Client: The target is a thioesterase from Alcaligenaceae, possibly just one domain of it: MDRPVAMQAFNNAIETEKPDFETFFLARFLDLRFAYPENTCVVTFELKDFMFNPQGSLHGGIIATALDISMGHLLKHVQGPGTTLEMKTQYVKAARQGTVTCKGEFTRRGRTVSFLKSTMVDDQDQVIAFATATWMQLKSAS

The starting minibinder is: MTEYERALYAFADSDPDDVEGNLDLLAEMAEHAESSSEAALTIRLLNVLADNNGIEKNPKFQAVMRAAQRAYRRLYREELANGHHQ

Folding the sequences together gives this model.
């Protein structure tokens, strides 16, 4: 592991994090970039070796995290924050370098429960993984 | 479409503030669950509904939760037995 890169990512996250969507520590540590074209959420990040499994590819847990974040941020953007009830991830291809992008989309939007999907692709538009998930709205404090 | 799925989609489209109606739909889901996965989702939905509305001690909530948990245990045991026969 490149310790200076990992330390810089940690320090940048701790110095810039806020307890909110897009800015929470994990999003800052992974250096996630967010966009909301139409009714989607696009999450983009550059692979760093501290994100890798022992075989030297993007960790399946990090893949699932990015897919989950893209779906949760889409739901928040459209109708308010929710929580993941269940998620199924299919892993297709290892990712070892470059930039990856997750695109969250609704498969069925409901007032109380929504069904979403997300697909992660590499910078050559090859599918790395995809997920389906069930989300429930959280009750707004205001 | 199964009876479970019908109740799930009705719950999905429901008013989040209609606690009584939502518990009725979750009771239907518990009754009609056909797999431990469906029962587990029902339990998760009940937990989030309770957290959202502060109804953990409500007797109707507790009765629906017990029904969902019984469904989960029964279906999980049946699935183990069926997998053991294969």
């Amino acid at each position: 592991m490149d310790r200076p890169v990992a330390m810089q990512a940690f320090n940048n996250a701790i110095e810039t994090e806020k307890p909110d969507f897009e800015t929470f520590f994990l999003a800052r540590f992974l250096d996630l970039r967010f966009a909301y074209p139409e009714n989607t959420c696009v999450v983009t990040f550059e692979l760093k070796d501290f994100m890798f499994n022992p075989q030297g590819s993007l960790h399946g847990g990090i893949i699932a995290t990015a897919l989950d974040i893209s779906m949760g941020h889409l739901l928040k953007h459209v109708q308010g924050p929710g929580t993941t009830l269940e998620m199924k991830t299919q892993y297709v291809k290892a990712a070892r370098q470059g930039t990856v992008t997750c695109k969250g989309e609704f498969t069925r939007r409901g007032r109380t429960v929504s069904f979403l999907k997300s697909t992660m692709v590499d910078d050559q538009d090859q599918v790395i993984a995809f997920a389906t998930a069930t989300w429930m709205q959280l009750k707004s404090a205001s | 479409m199964t009876e479970y799925e019908r109740a799930l989609y009705a719950f999905a489209d429901s008013d989040p503030d209609d606690v009584e109606g939502n518990l009725d739909l979750l009771a239907e889901m518990a009754e009609h669950a056909e797999s431990s996965s469906e029962a587990a989702l029902t339990i998760r939905l009940l937990n989030v509904l309770a957290d959202n509305n502060g109804i953990e001690k409500n007797p109707k909530f507790q009765a629906v939760m017990r029904a969902a948990q019984r469904a989960y245990r029964r279906l999980y045991r049946e699935e183990l037995a069926n997998g053991h026969h294969q």

Where do they meet?

Consultant: The binder's first helix and the following loop lie along target residues Arg108 to Phe115, a strand and loop region. Its third helix covers the target strand from Thr83 to Glu86, and both helices reach the stretch from Met136 to Lys139. All structures and binding outcomes here come from computation, not measurement. Each round is compared with the parent, the best design so far.

Client: What does serine 14 to lysine do in the binder?

Consultant: The predicted effect is negative. Ser14, in the loop after the first helix, hydrogen bonds to the target's Thr112 through both backbone and side chain. Lysine keeps only the backbone bond, so the small hydroxyl probably matters. The parent stays.

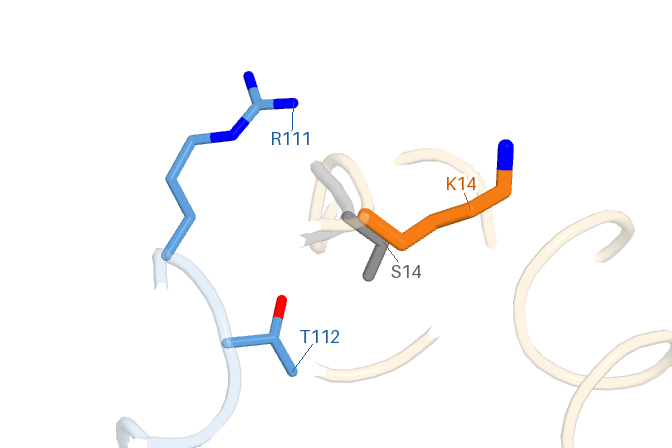
Serine 14 to lysine near Arg111 and Thr112, with the old side chain gray, the new one orange and target residues blue. Only one of the repeated predictions is pictured each time, with dashes for its possible hydrogen bonds; only those that persist from model to model count as bonds in the text.

Client: And valine 48 to isoleucine, in the third helix?

Consultant: The modelled interaction gets much weaker. Val48 rests against the target's Thr83 and Met136, and isoleucine adds a contact with Leu85. Extra contact need not mean better fit: the added carbon may crowd a space that valine already fills.

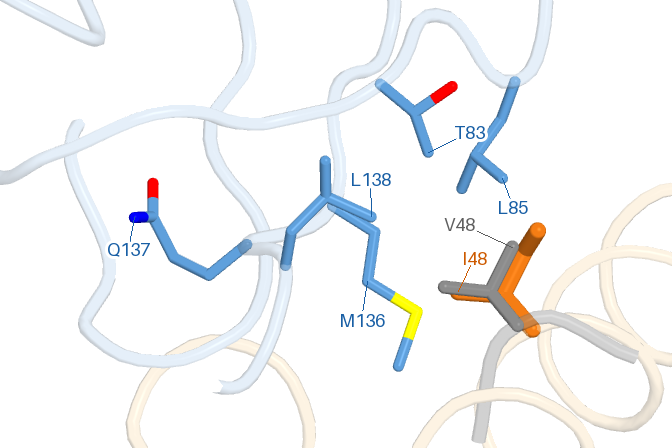
Valine 48 to isoleucine, with target Thr83, Leu85 and Met136.

Client: What about aspartate 15 to threonine with proline 16 to phenylalanine?

Consultant: This pair of loop mutations is expected to hurt badly. Both original residues lean on the target's Arg111, and Asp15 forms a salt bridge with it that uncharged threonine cannot. Phenylalanine turns to the target's Thr112, Met136 and Gln137. Nearby backbone hydrogen bonds rearrange, with binder Ala12 losing its bond to Val113 and Ser14 its backbone bond to Thr112. Lost charge, added bulk or both could be responsible.

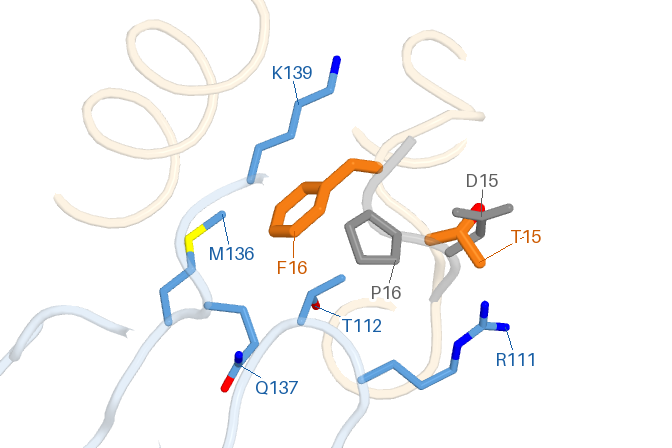
Aspartate 15 to threonine and proline 16 to phenylalanine, with target Arg111, Thr112, Met136 and Gln137.

Client: How does leucine 8 to isoleucine fare alongside aspartate 17 to threonine?

Consultant: It comes out behind in the prediction. Position 8, in the first helix, contacts the target's Phe115 either way, while loop position 17 loses only a glancing touch with Lys139. Isoleucine's branching near the backbone may suit the helix less, but the contacts offer no clear explanation.

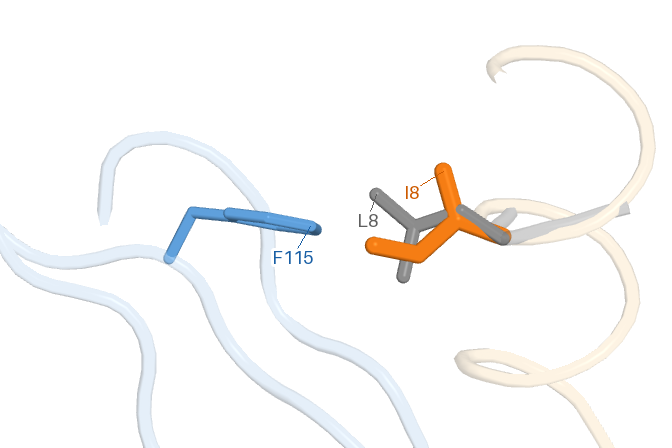
Leucine 8 to isoleucine beside target Phe115.

Client: Suppose the loop takes serine 14 to glutamine and aspartate 15 to glutamate.

Consultant: That is expected to reduce affinity sharply. Glutamine, like lysine, loses the side-chain hydrogen bond to the target's Thr112. Glutamate preserves the salt bridge with Arg111 but no longer nestles against it. The blame cannot be divided, though this loop seems to need short side chains at these positions as well as the right charge.

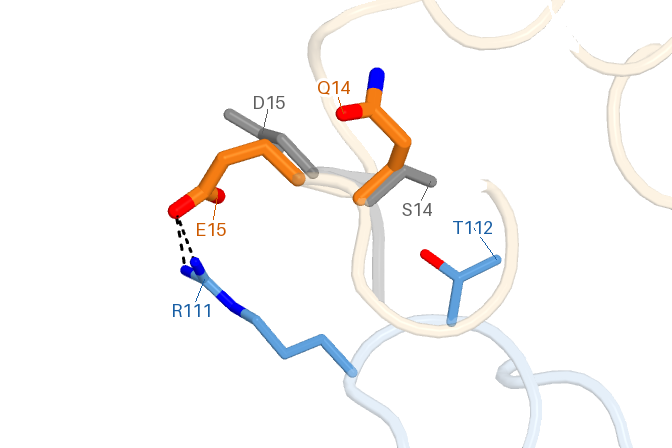
Serine 14 to glutamine and aspartate 15 to glutamate, with target Arg111 and Thr112.

Client: What happens with leucine 8 to tyrosine and asparagine 58 to aspartate?

Consultant: The predicted effect is positive, and this becomes the parent. Leu8 reaches only the target's Phe115, whereas the broader tyrosine ring covers Val113 too. Loop position 58 has no lasting target contact before or after. Wider hydrophobic coverage is a plausible reason, but neither mutation can take the credit alone.

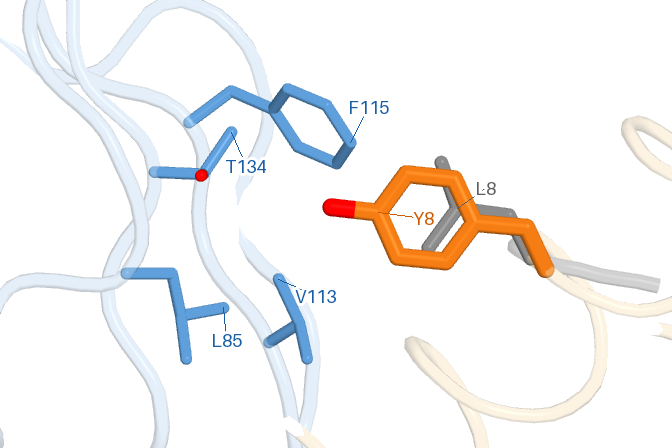
Leucine 8 to tyrosine, with target Val113 and Phe115.

Client: And alanine 12 to leucine with asparagine 53 to alanine?

Consultant: The design falls far behind in the prediction. Ala12, in the first helix, sits against the target's Val113 and makes backbone hydrogen bonds with Arg111, Thr112 and Val113. Leucine keeps these and reaches Phe115, but binder Tyr8 loses both Val113 and Phe115, and Tyr9 loses Arg108. In the third helix, Ala53 gives up asparagine's hydrogen bond to the target's Lys139. New contacts from binder Pro16 to Gln137 and Asp17 to Ser140 evidently do not compensate.

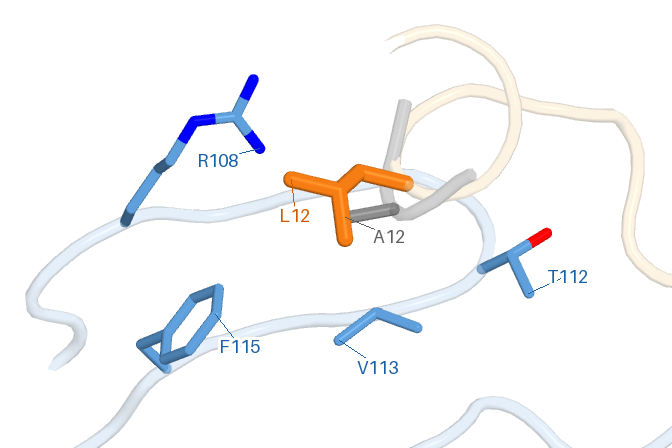
Alanine 12 to leucine, with target Arg108, Thr112, Val113 and Phe115.

Client: What does arginine 44 to tyrosine do?

Consultant: It is expected to hurt. In the parent, this third-helix arginine lies on the target's Leu85 and hydrogen bonds to Thr83 and the backbone of Thr84. Tyrosine loses the Thr83 bond, probably because one hydroxyl on a rigid ring cannot match arginine's flexible reach and multiple donors.

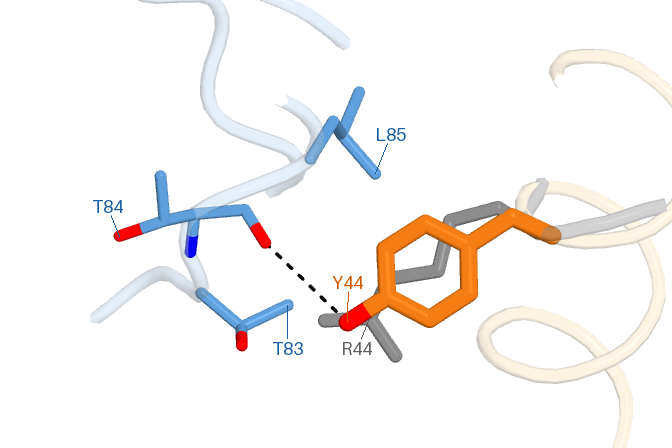
Arginine 44 to tyrosine, with target Thr83, Thr84 and Leu85.

Client: How about leucine 49 to alanine, further along that helix?

Consultant: The predicted effect is neutral, so the parent stays. Leucine presses on the target's Met136, while alanine hardly reaches it. That contact appears dispensable, perhaps because binder Phe11 and Val48 also cover the methionine.

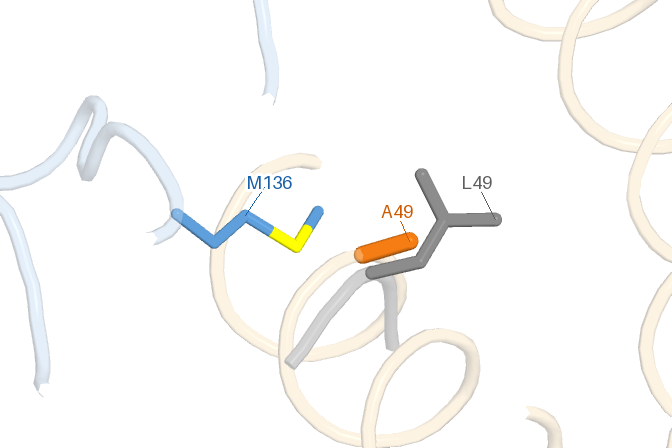
Leucine 49 to alanine beside target Met136.

Client: And leucine 45 to isoleucine?

Consultant: The modelled interaction gets stronger, and the mutation is carried into the parent. Leu45, in the third helix, contacts the target's Leu85; isoleucine keeps that and adds Met136. The two side chains are the same size, so the gain probably comes from a shape that bridges both hydrophobic residues.

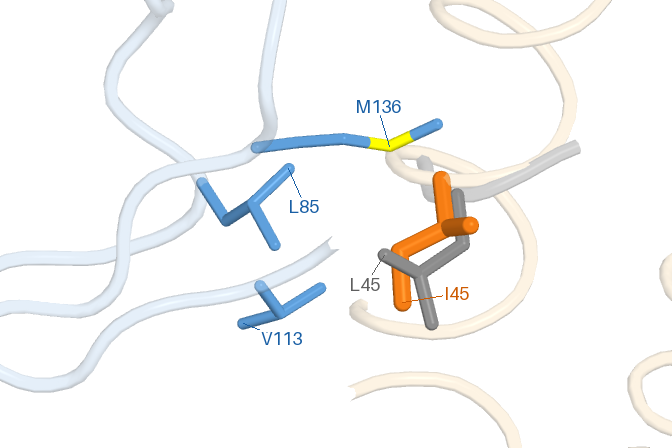
Leucine 45 to isoleucine, with target Leu85, Val113 and Met136.

Client: What does alanine 12 to leucine do by itself?

Consultant: It is expected to reduce affinity greatly, even with binder Asn53 intact. Leucine again keeps the backbone bonds and gains the target's Phe115, while Tyr8 loses Val113 and Tyr9 loses Phe115. A bulky residue here seems to displace its neighbours from the target surface.

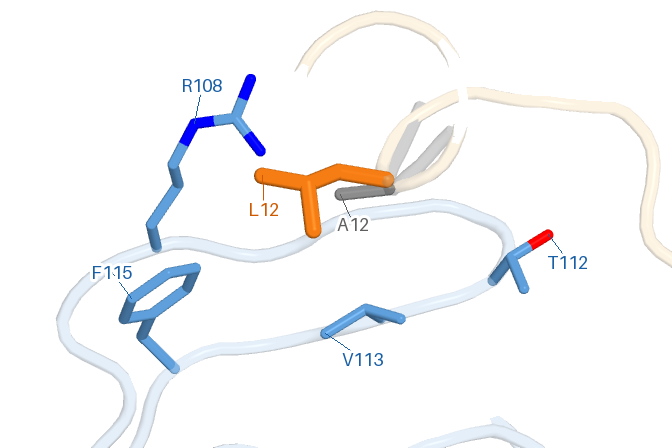
Alanine 12 to leucine alone, with target Arg108, Thr112, Val113 and Phe115.

Client: What about glutamate 3 to arginine with tyrosine 9 to leucine, both in the first helix?

Consultant: The pair comes out level in the prediction and is not kept. Position 3 stays clear of the target with either charge. Leu9 loses tyrosine's contact with the target's Arg108 but holds Phe115, which may be enough.

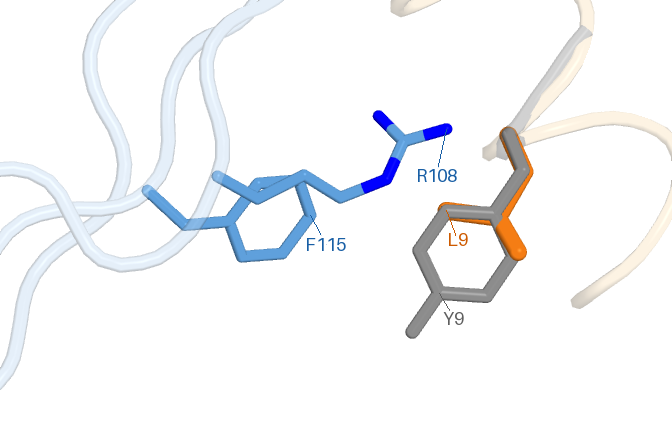
Tyrosine 9 to leucine, with target Arg108 and Phe115.

Client: And glutamate 3 to arginine with proline 16 to glycine?

Consultant: The modelled interaction hardly changes. Arg3 again finds no steady partner. Glycine gives up proline's contact with the target's Arg111 and just brushes Thr112, suggesting that the proline ring contributes little.

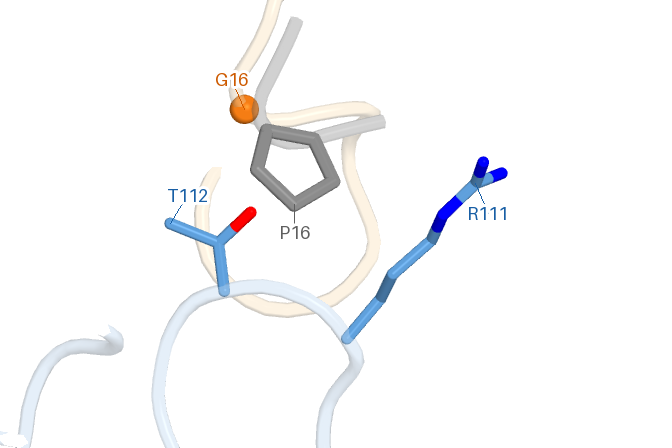
Proline 16 to glycine, with target Arg111 and Thr112.

Client: Does proline 16 to glycine behave differently alone?

Consultant: No, it is expected neither to help nor to hurt, and the parent stays. The same Arg111 contact gives way to a faint one with Thr112, so Arg3 is unlikely to be masking a penalty. It also suggests that the earlier threonine and phenylalanine pair suffers from something other than losing proline.

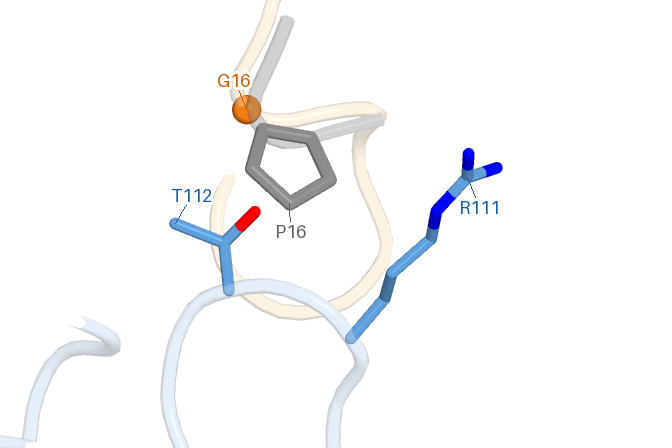
Proline 16 to glycine alone, with target Arg111 and Thr112.

Client: What does alanine 63 to serine do?

Consultant: Predicted affinity stays about the same. The position lies in the binder's fourth helix, away from the interface, so the added hydroxyl has no target partner.

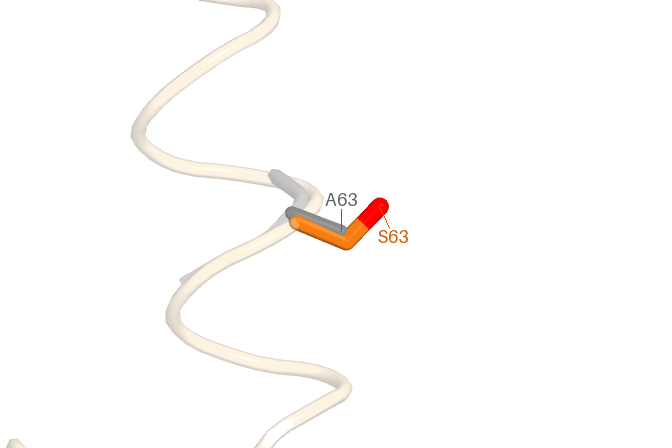
Alanine 63 to serine, with no target residue close enough to be drawn.

Client: And tyrosine 9 to leucine by itself?

Consultant: It ties with the parent in the prediction. This time leucine touches both of tyrosine's target partners, Arg108 and Phe115. A sizeable hydrophobic side chain seems sufficient, without the ring or hydroxyl.

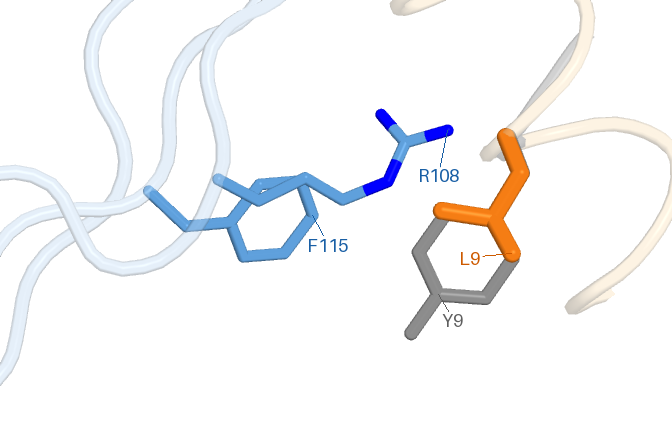
Tyrosine 9 to leucine alone, with target Arg108 and Phe115.

Client: How does leucine 49 to alanine fare now that the parent has Ile45?

Consultant: Again the predicted effect is negligible, and Leu49 stays. Alanine all but lets go of the target's Met136, which binder Ile45 now also covers, so the leucine still looks optional.

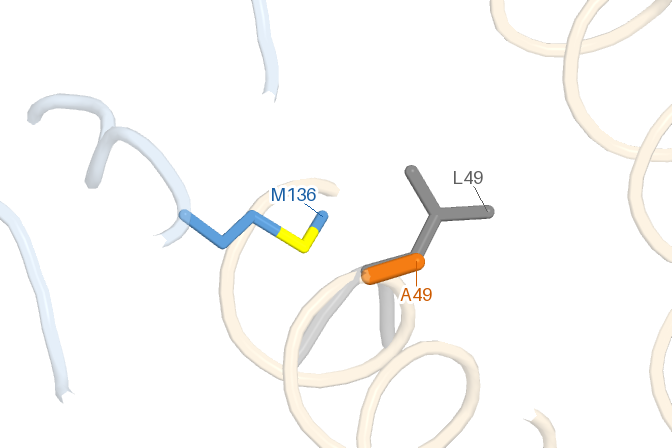
Leucine 49 to alanine, shown with target Met136.

Client: What about arginine 44 to proline with isoleucine 45 to threonine?

Consultant: The modelled interaction gets weaker. Proline loses the hydrogen bonds to the target's Thr83 and Thr84, scarcely meets Leu85, and may distort the third helix. Threonine, smaller and more polar than isoleucine, keeps Leu85 but loses Met136. Either mutation could contribute.

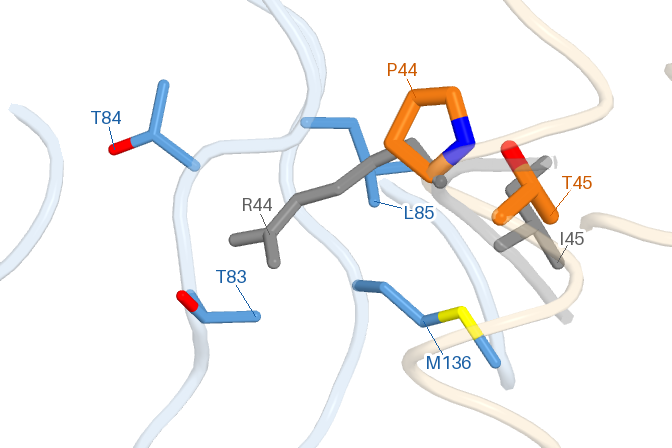
Arginine 44 to proline and isoleucine 45 to threonine, with target Thr83, Thr84, Leu85 and Met136.

Client: And tyrosine 8 to leucine with tyrosine 9 to leucine?

Consultant: No clear change in affinity is expected, so the parent stays. Leu9 keeps the target's Arg108 and Phe115, while Leu8 keeps Phe115 and loses Val113. Since that loss costs little here, Tyr8's share in the earlier gain with Asp58 remains uncertain.

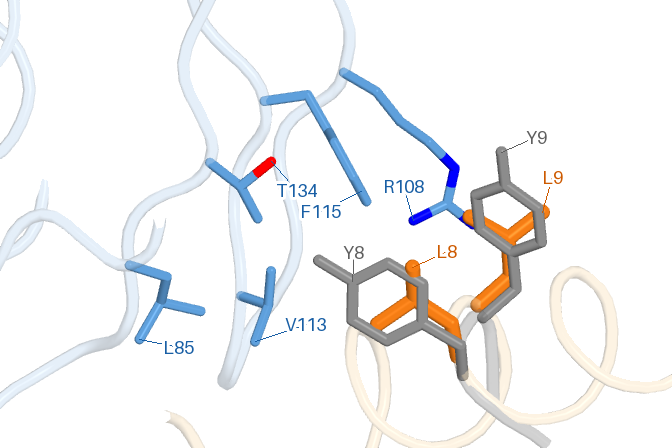
Tyrosine 8 to leucine and tyrosine 9 to leucine, with target Arg108, Val113 and Phe115.

Client: Which design is best overall?

Consultant: The one carrying leucine 8 to tyrosine, leucine 45 to isoleucine and asparagine 58 to aspartate. It comes out ahead of the start in the prediction, with a confidently modelled interface. Its sequence is: MTEYERAYYAFADSDPDDVEGNLDLLAEMAEHAESSSEAALTIRILNVLADNNGIEKDPKFQAVMRAAQRAYRRLYREELANGHHQ

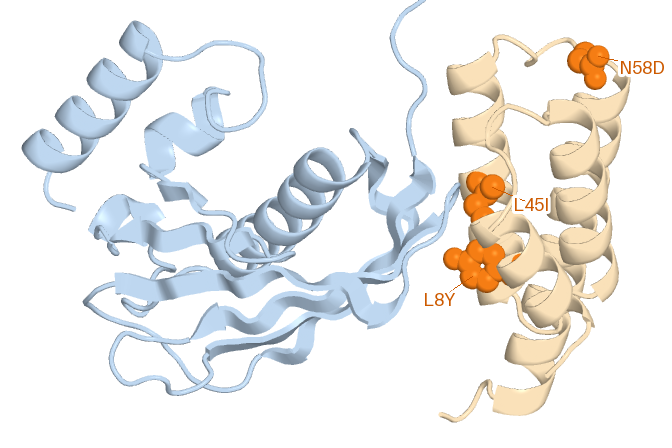
The whole final complex, with the target pale blue, the binder pale orange and side chains that differ from the start as orange spheres.

Client: So what does this target want from a binder?

Consultant: The predictions favor a close fit along the target's Arg111 to Val113: a small alanine at binder position 12 making backbone hydrogen bonds, serine at 14 bonding to Thr112, and a short acidic aspartate at 15 pairing with Arg111. Tyrosine or leucine at binder positions 8 and 9 suits the target's Phe115.

In the third helix, they favor arginine at 44 for the target's Thr83 and Thr84, isoleucine at 45 bridging Leu85 and Met136, and valine at 48. Binder Phe11 on Val113 and Met136, Asp13 paired with Arg108, Leu41 on Leu85 and Glu86, and Asn52 bonding to the backbone of Gln137 and Lys139 also line the interface, though no round varies them. Binder positions 3, 16, 49 and 63 tolerate arginine, glycine, alanine and serine respectively.

The predictions argue against extra bulk at binder positions 12 and 48, long side chains at 14, and losing Arg44's hydrogen bonds. A new contact seems to help only if it leaves the surrounding fit intact.